Variants of a minibinder against a NifX family protein

The target is a predicted Fe-Mo cluster-binding protein of the NifX family, from an unclassified Butyrivibrio.

Target sequence: MKYQVALASYSGENIDLHFGRCVKFLIAEITDNANWEYVDEIDTGLACNGGCDHENIEAVAEKISHCKYALSARIGPGAARILLSKGIKALEIENEIDQAIEKLMIYDRARSDRAVVENT

Starting binder sequence: QSIIEKLEAIYDKAFLDGSLEIAKKALDAIYNQPSEEEVIRIYKKYEKQLKELMKSGAKANANQ

Predicted complex (target, then binder):
């Protein structure tokens, strides 16, 4: 089981950008909720330039639409809703990337368990 | 923003902050919607607690 995660990071060490201020996302691939590695970097351009425009957010979301999650220090509810409409779950986390991905693995397991219970 | 979306946001934040009791209550509210009035009461209660938790977290980060 594999999924990808977009990381809003300027430093390359921490999740430290607002979603709307991130012009390049680091892409991590998580395997079996146990291991992960960097697999790509995607230049998206700004979602927010003086304001968070629906079309700009949608354009960023399309470029990372293969990601199951997007991690940023901050994201507004409107942008999060647009990402979710593209199948991307936005989460606010301010941690070192290692720690953020560890938290995400626990979150993803819990989310998957809820989906199984609801369907049974 | 619907009340269910607000409860989901509370769940996500509480879960990731390690506030598992708040996360559990938010999740229970999402799935046990006994009435709109009760869901609103639960949301307002945990919104306040979550804002207080965020202030403590911001204070701790400032102190590092």
């Amino acid at each position: 089981m594999k999924y990808q995660v977009a990381l809003a990071s300027y430093s390359g060490e921490n999740i430290d950008l607002h979603f709307g201020r991130c012009v390049k996302f680091l892409i991590a691939e998580i395997t079996d909720n146990a291991n992960w590695e960097y697999v790509d970097e995607i230049d998206t351009g700004l979602a927010c330039n003086g304001g968070c425009d629906h079309e700009n957010i949608e354009a960023v979301a399309e470029k990372i639409s293969h990601c199951k999650y997007a991690l940023s220090a901050r994201i507004g509810p409107g942008a999060a809703r647009i990402l979710l409409s593209k199948g991307i779950k936005a989460l606010e986390i301010e941690n070192e990337i290692d720690q953020a991905i560890e938290k995400l693995m626990i979150y993803d397991r819990a989310r998957s368990d809820r989906a199984v219970v609801e369907n049974t | 923003q619907s009340i269910i979306e607000k409860l989901e946001a509370i769940y996500d934040k509480a879960f990731l902050d390690g506030s598992l009791e708040i996360a559990k209550k938010a999740l229970d509210a999402i799935y046990n919607q006994p009435s709109e009035e009760e869901v609103i009461r639960i949301y307002k209660k945990y919104e306040k607690q979550l804002k207080e938790l965020m202030k403590s977290g911001a204070k701790a980060n400032a102190n590092q």

All structures and outcomes here are computed, so each verdict rests on a prediction and not on a laboratory measurement.

Round 1. The mutation Y31H, in the binder's second helix, is predicted to leave binding about the same. Y31 rests against the target's E118 and forms a hydrogen bond with it. Histidine keeps the hydrogen bond but loses the packing. Both side chains can donate a hydrogen bond to a carboxylate, and the even result suggests that the extra surface of tyrosine adds little here. The starting design remains the best design so far.

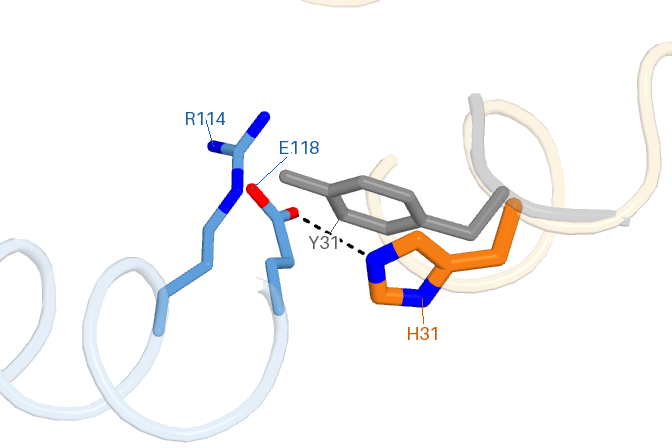
Y31H beside target residues R114 and E118, with the old side chain in gray, the new one in orange and the target's residues in blue. Only one of the repeated predictions is pictured each time, with dashes for its possible hydrogen bonds; only those that persist from model to model count as bonds in the text.

Round 2. Y11H, in the binder's first helix, is predicted to diminish binding. Y11 lies against the target's R114 and hydrogen-bonds to it, a natural pairing because tyrosine offers arginine both a broad ring and a hydroxyl. The histidine variant has no reliable modelled placement, so its contacts are unknown. Its shorter side chain may be unable to meet R114 in the same way. Y11 stays.

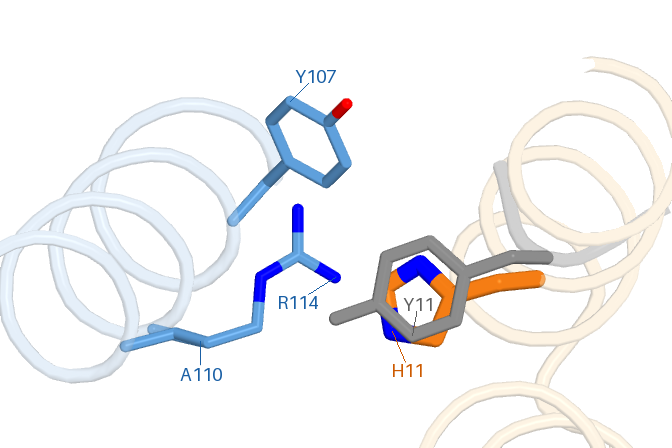
Y11H, shown with Y107, A110 and R114 of the target.

Round 3. Together, Y11V and F15H in the first helix are predicted to diminish binding. The binder's F15 sits one turn from Y11 and covers I106, Y107 and A110, a largely nonpolar patch on the target. Valine removes the ring and hydroxyl that meet the target's R114, while histidine makes position 15 more polar. Either could be costly, but the variant cannot be placed with confidence and the loss cannot be divided between the mutations. Neither is kept.

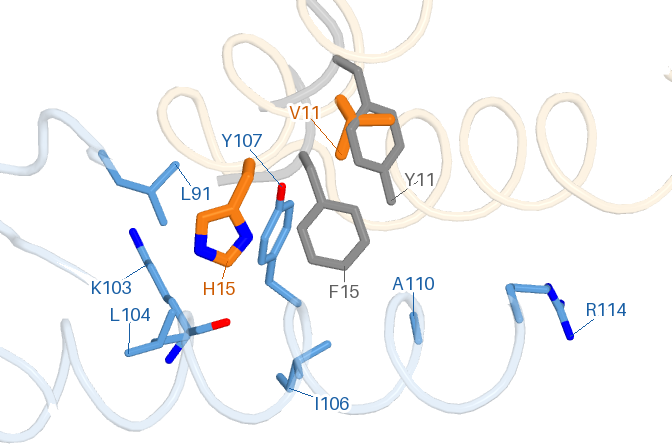
Y11V and F15H among target residues that include L91, I106, Y107, A110 and R114.

Round 4. Binding is predicted to diminish with L16R, also in the first helix. L16 nestles against the target's L91, I93 and Y107, where a strand meets a helix, and makes a backbone hydrogen bond with the target's K103. No dependable arrangement emerges for the arginine variant. A long, charged side chain is probably a poor match for this hydrophobic site, since burying a charge means stripping away its water. Leucine is retained.

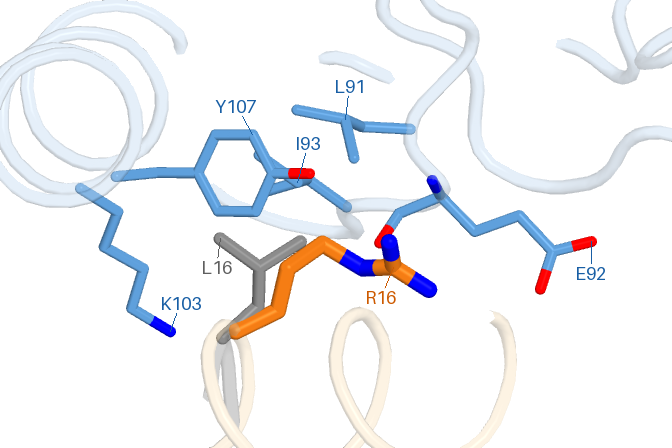
L16R laid onto the earlier design's pose, with target residues L91, E92, I93, K103 and Y107.

Round 5. F15W, which enlarges an aromatic side chain on the first helix, is predicted to diminish binding. Phenylalanine fits against the target's I106, Y107 and A110, whereas the position of the tryptophan variant is uncertain. Tryptophan has ample nonpolar surface, so the likelier difficulty is the size or shape of its fused rings. The mutation is dropped.

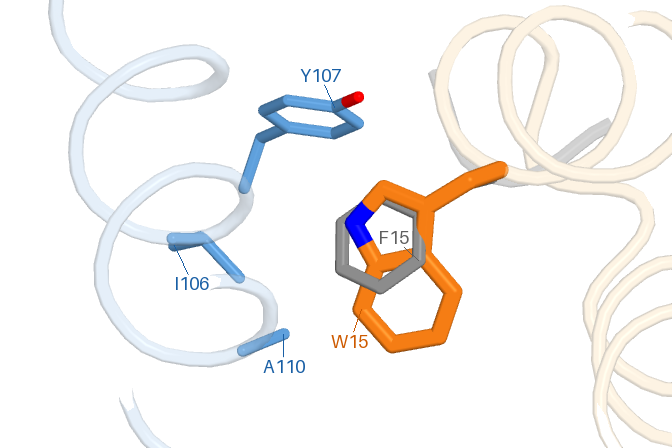
F15W superimposed on the earlier design's pose, beside I106, Y107 and A110 of the target.

Round 6. With Y11Q, in the first helix, the prediction is for diminished binding. Glutamine can form hydrogen bonds, but it lacks the ring that Y11 lays against the target's R114, and the modelled complex is too uncertain to show what it does instead. Taken with the histidine result, this suggests that hydrogen bonding ability alone is insufficient, and that the reach and flat surface of tyrosine matter. The starting design stands.

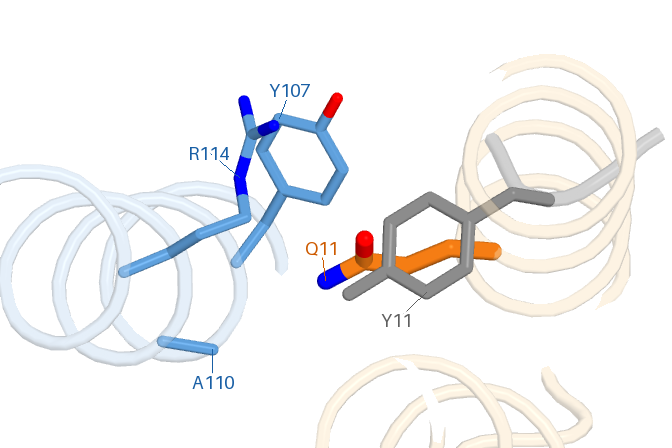
Y11Q near target residues Y107, A110 and R114.

Round 7. V39M, in the binder's third helix, is predicted to boost binding. Neither valine nor methionine makes a lasting contact with the target. Elsewhere, however, the binder's L16 now packs against the target's K103. The longer, more flexible methionine may adjust how the binder's helices sit together and so how the first helix meets the target, although the contacts do not establish this. The V39M variant becomes the best design so far.

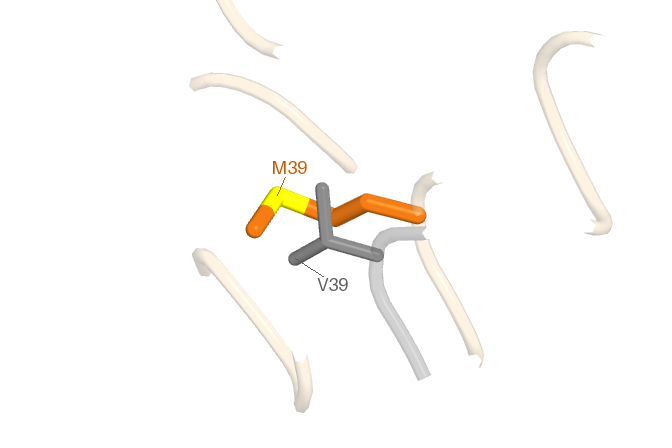
V39M in the binder, with no target residue close enough to be drawn.

Round 8. Q1R, at the binder's amino terminus, is predicted to diminish binding sharply. Q1 lies in a loop and only grazes the target's P77 and R81, and the arginine variant finds no trustworthy placement. Added positive charge near R81 could be repulsive, but so light an original contact does not explain so large a loss. Glutamine stays.

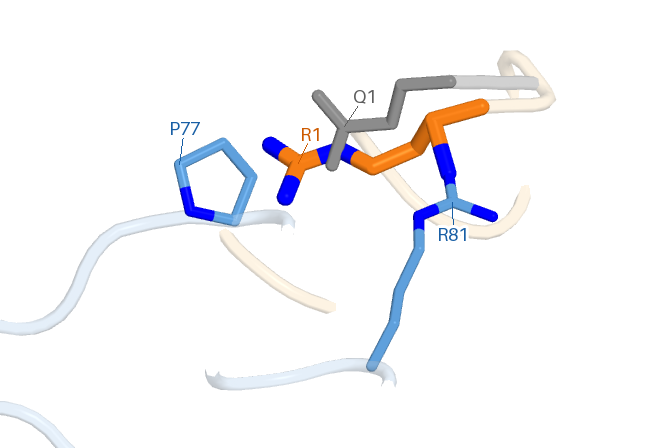
Q1R next to the target's P77 and R81.

Round 9. The first-helix mutation K13S is predicted to diminish binding. In the best design so far, K13 forms a salt bridge with E92 on a strand of the target. Serine is short and uncharged, so it cannot supply that pairing. Loss of the bridge is the simplest explanation, though the variant's own contacts are unresolved. K13 is kept.

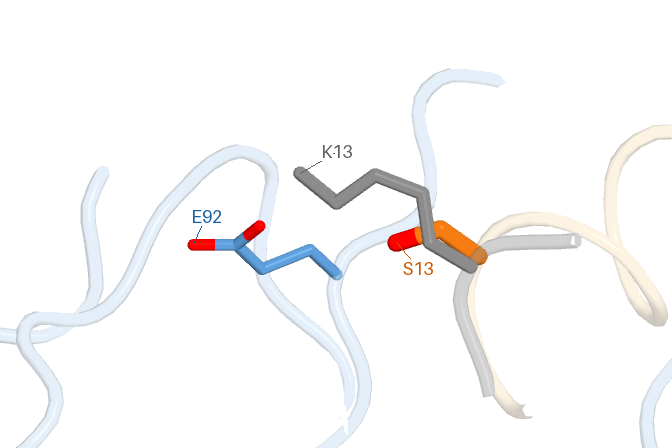
K13S with target residue E92.

Round 10. For D12S, in the first helix, binding is predicted to diminish greatly. D12 forms a salt bridge with the target's K89, hydrogen-bonds to its Y107, and packs against both L91 and Y107. The serine variant yields no reliable complex. A small neutral hydroxyl probably cannot replace a carboxylate that links a target strand to a target helix. The mutation is not carried forward.

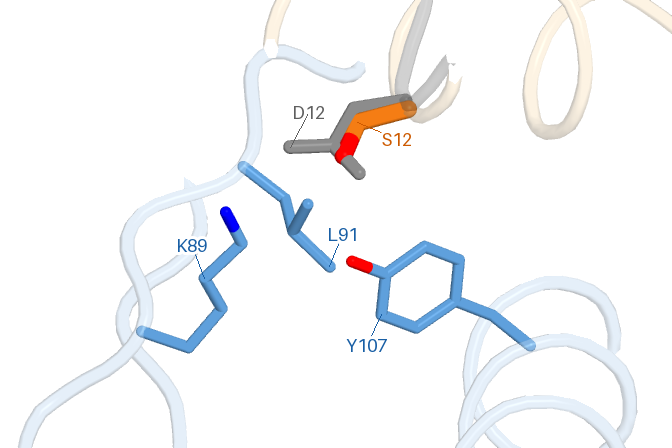
D12S laid onto the earlier design's pose, with target residues K89, L91 and Y107.

Round 11. Together, I10L and F15I in the first helix are predicted to boost binding. Position 10 has no persistent target contact before or after. I15 still meets the target's Y107 and A110 but gives up the contact that F15 has with I106. Meanwhile the binder's E8 gains a salt bridge to the target's R114, and its L16 loses the backbone hydrogen bond with K103. An aromatic ring is evidently dispensable at position 15 in this setting, and a compact hydrophobic side chain may let the helix settle differently. Neither mutation is tested alone, so the credit belongs to the pair, and both join V39M in the best design so far.

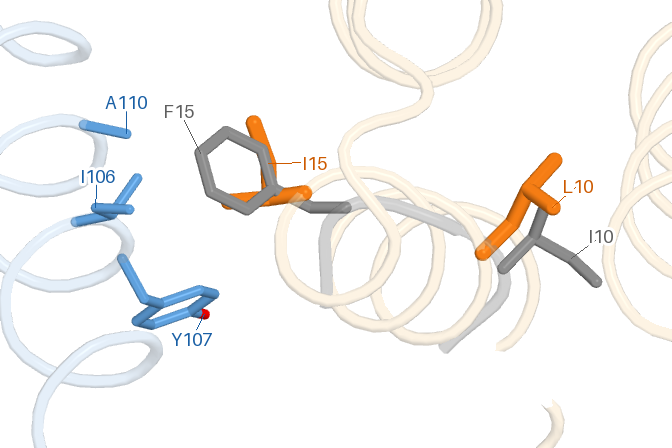
I10L and F15I, shown with the target's I106, Y107 and A110.

Round 12. D12S, now made alongside I10L, F15I and V39M, is again predicted to diminish binding greatly. The aspartate still pairs with the target's K89, packs against L91 and Y107, and hydrogen-bonds to Y107, while the serine variant once more lacks a dependable placement. The new salt bridge from the binder's E8 apparently cannot make up for losing these interactions. D12 remains.

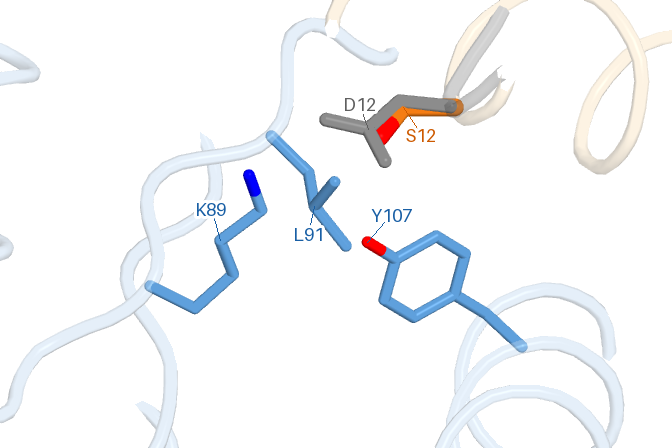
D12S overlaid on the earlier design's pose, beside K89, L91 and Y107 of the target.

Round 13. L16F, in the first helix, is predicted to diminish binding by a wide margin. Leucine at this stage sits against the target's L91, I93, K103 and Y107. Phenylalanine is also hydrophobic, but it is larger, flat and more rigid, and the variant cannot be positioned with any certainty. The site seems to select for shape as well as nonpolar character. The best design so far is unchanged.

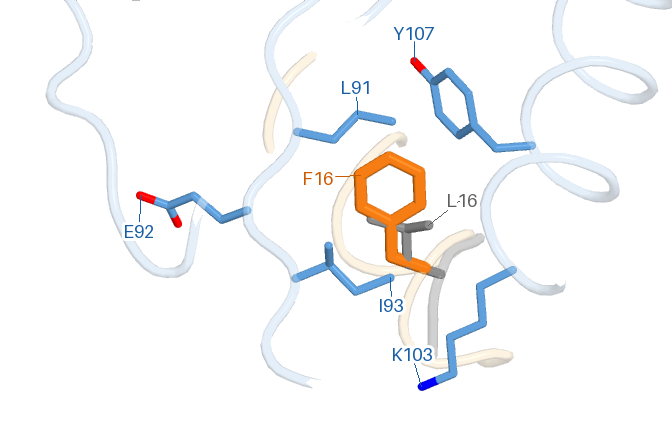
L16F laid onto the earlier design's pose, among target residues L91, E92, I93, K103 and Y107.

Round 14. The combination of L16E in the first helix and N61Q in the third is predicted to diminish binding severely. The binder adopts a different pose, in which E16 has left the target's L91, I93, K103 and Y107 and merely brushes its R81. Position 61 makes no sustained target contact as either residue. The cost of putting a carboxylate into a hydrophobic site is a plausible cause, in keeping with L16R, although a contribution from N61Q cannot be excluded. Both mutations are discarded.

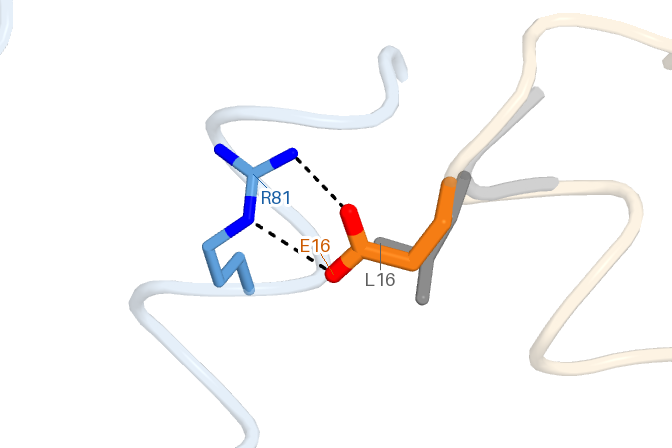
L16E with target residue R81, the old binder laid onto the new pose.

Round 15. I4E, near the start of the first helix, is predicted to diminish binding steeply. I4 has no regular contact with the target, and the glutamate variant has no reliable pose, so the contacts do not explain the result. One possibility is that isoleucine supports the binder's own fold in a way that a charged residue cannot. I4 is retained.

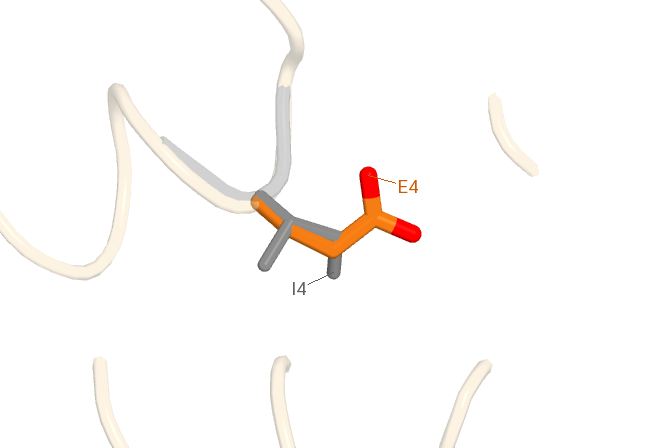
I4E laid onto the earlier design's pose, with no target residue near enough to appear.

Round 16. Y31R, in the second helix, is predicted to boost binding. By now Y31 no longer has its original hydrogen bond to the target's E118 and only skims R114. The new arginine places a positive charge close to R114, which would ordinarily be unfavorable, and no salt bridge from R31 appears to offset it. The contacts therefore leave the gain unexplained. Y31R is added to the best design so far.

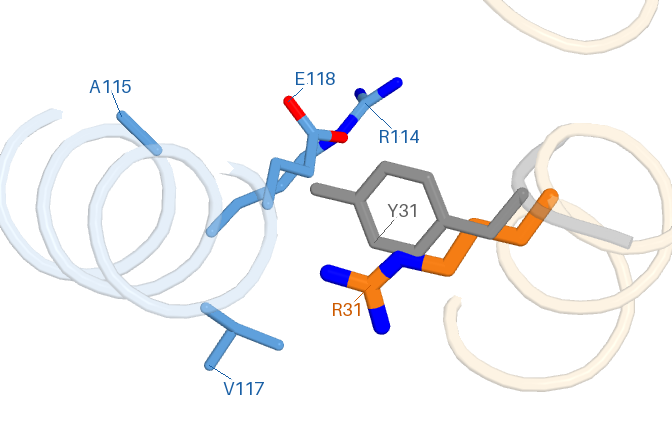
Y31R beside target residues R114, A115, V117 and E118.

Round 17. After K55A, in the third helix, predicted binding is essentially unchanged. Neither lysine nor alanine engages the target consistently, which fits the neutral result. The binder's Y11 does lose its packing against the target's R114 in this variant, without an evident cost, so that contact may be only part of the value of tyrosine there. The mutation is not adopted.

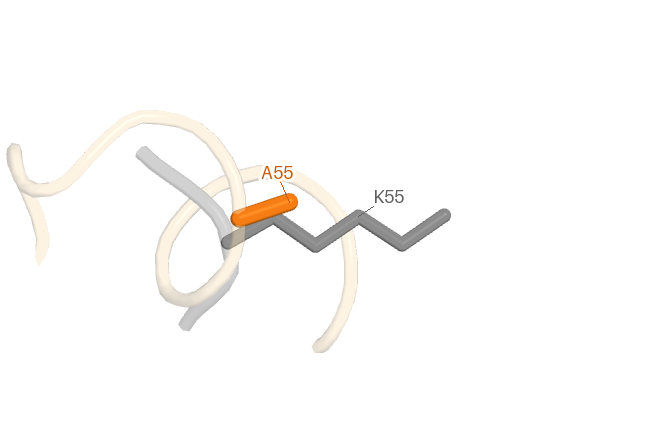
K55A in the binder, with no target residue close enough to be shown.

Round 18. L16A, in the first helix, is predicted to diminish binding greatly. Alanine removes most of the side chain that meets the target's L91, I93, K103 and Y107, and the variant's placement is uncertain. It adds neither charge nor bulk, so the loss probably comes from leaving the hydrophobic site unfilled. Leucine stays.

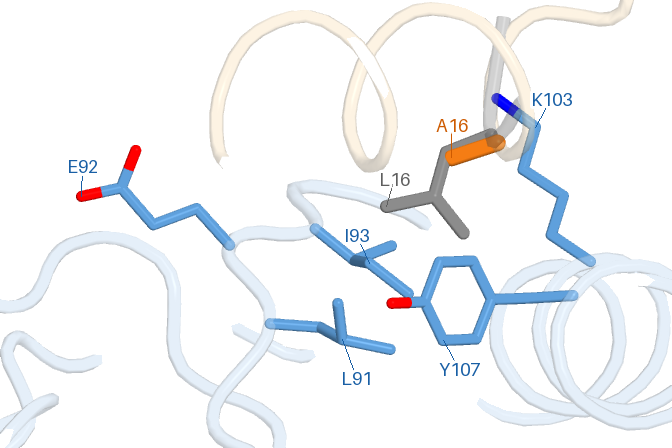
L16A superimposed on the earlier design's pose, with the target's L91, E92, I93, K103 and Y107.

The best design overall is the one from round 16, which carries I10L, F15I, Y31R and V39M. It is predicted to bind far better than the starting design, and its interface is modelled with confidence.

Final binder sequence: QSIIEKLEALYDKAILDGSLEIAKKALDAIRNQPSEEEMIRIYKKYEKQLKELMKSGAKANANQ

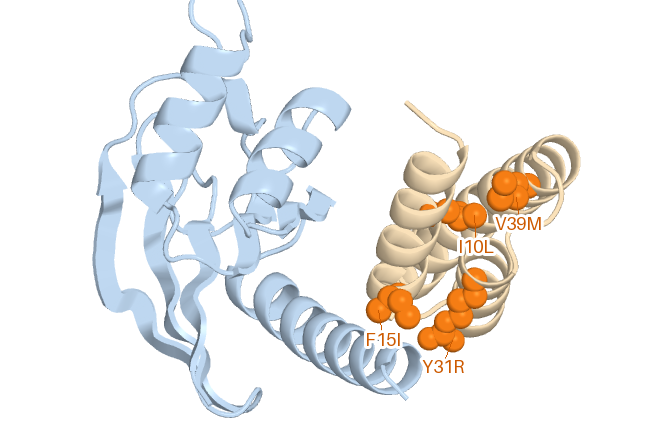
The whole final complex, with the target in pale blue, the binder in pale orange and the side chains that differ from the start as orange spheres.

The predictions favor a binder whose first helix carries the interface, with positions 12 and 16 at its center. Position 12 favors aspartate, which links the target's K89 and Y107. Position 16 favors leucine against the target's L91, I93, K103 and Y107, and every variant with a smaller, aromatic or charged residue there fares worse. Position 15 suits a hydrophobic side chain of moderate size facing the target's Y107 and A110, with isoleucine favored when accompanied by leucine at position 10.

Around this center, the predictions favor tyrosine at position 11, beside the target's R114, and complementary charges along the helix. The binder's E5, E8 and K13 pair with the target's R81, R114 and E92 respectively, though of these only K13 is tested by mutation. The second helix adds L27 against the target's R114. The binder's R31 and M39 are also favored, for reasons their contacts do not reveal.

The changes to avoid, on these predictions, are removing the carboxylate at position 12 or the positive charge at 13, altering the size or polarity of L16, enlarging position 15 to tryptophan, and exchanging Y11 for a smaller polar residue. Arginine at position 1 and glutamate at position 4 are also strongly disfavored, even though the residues they replace have little or no contact with the target.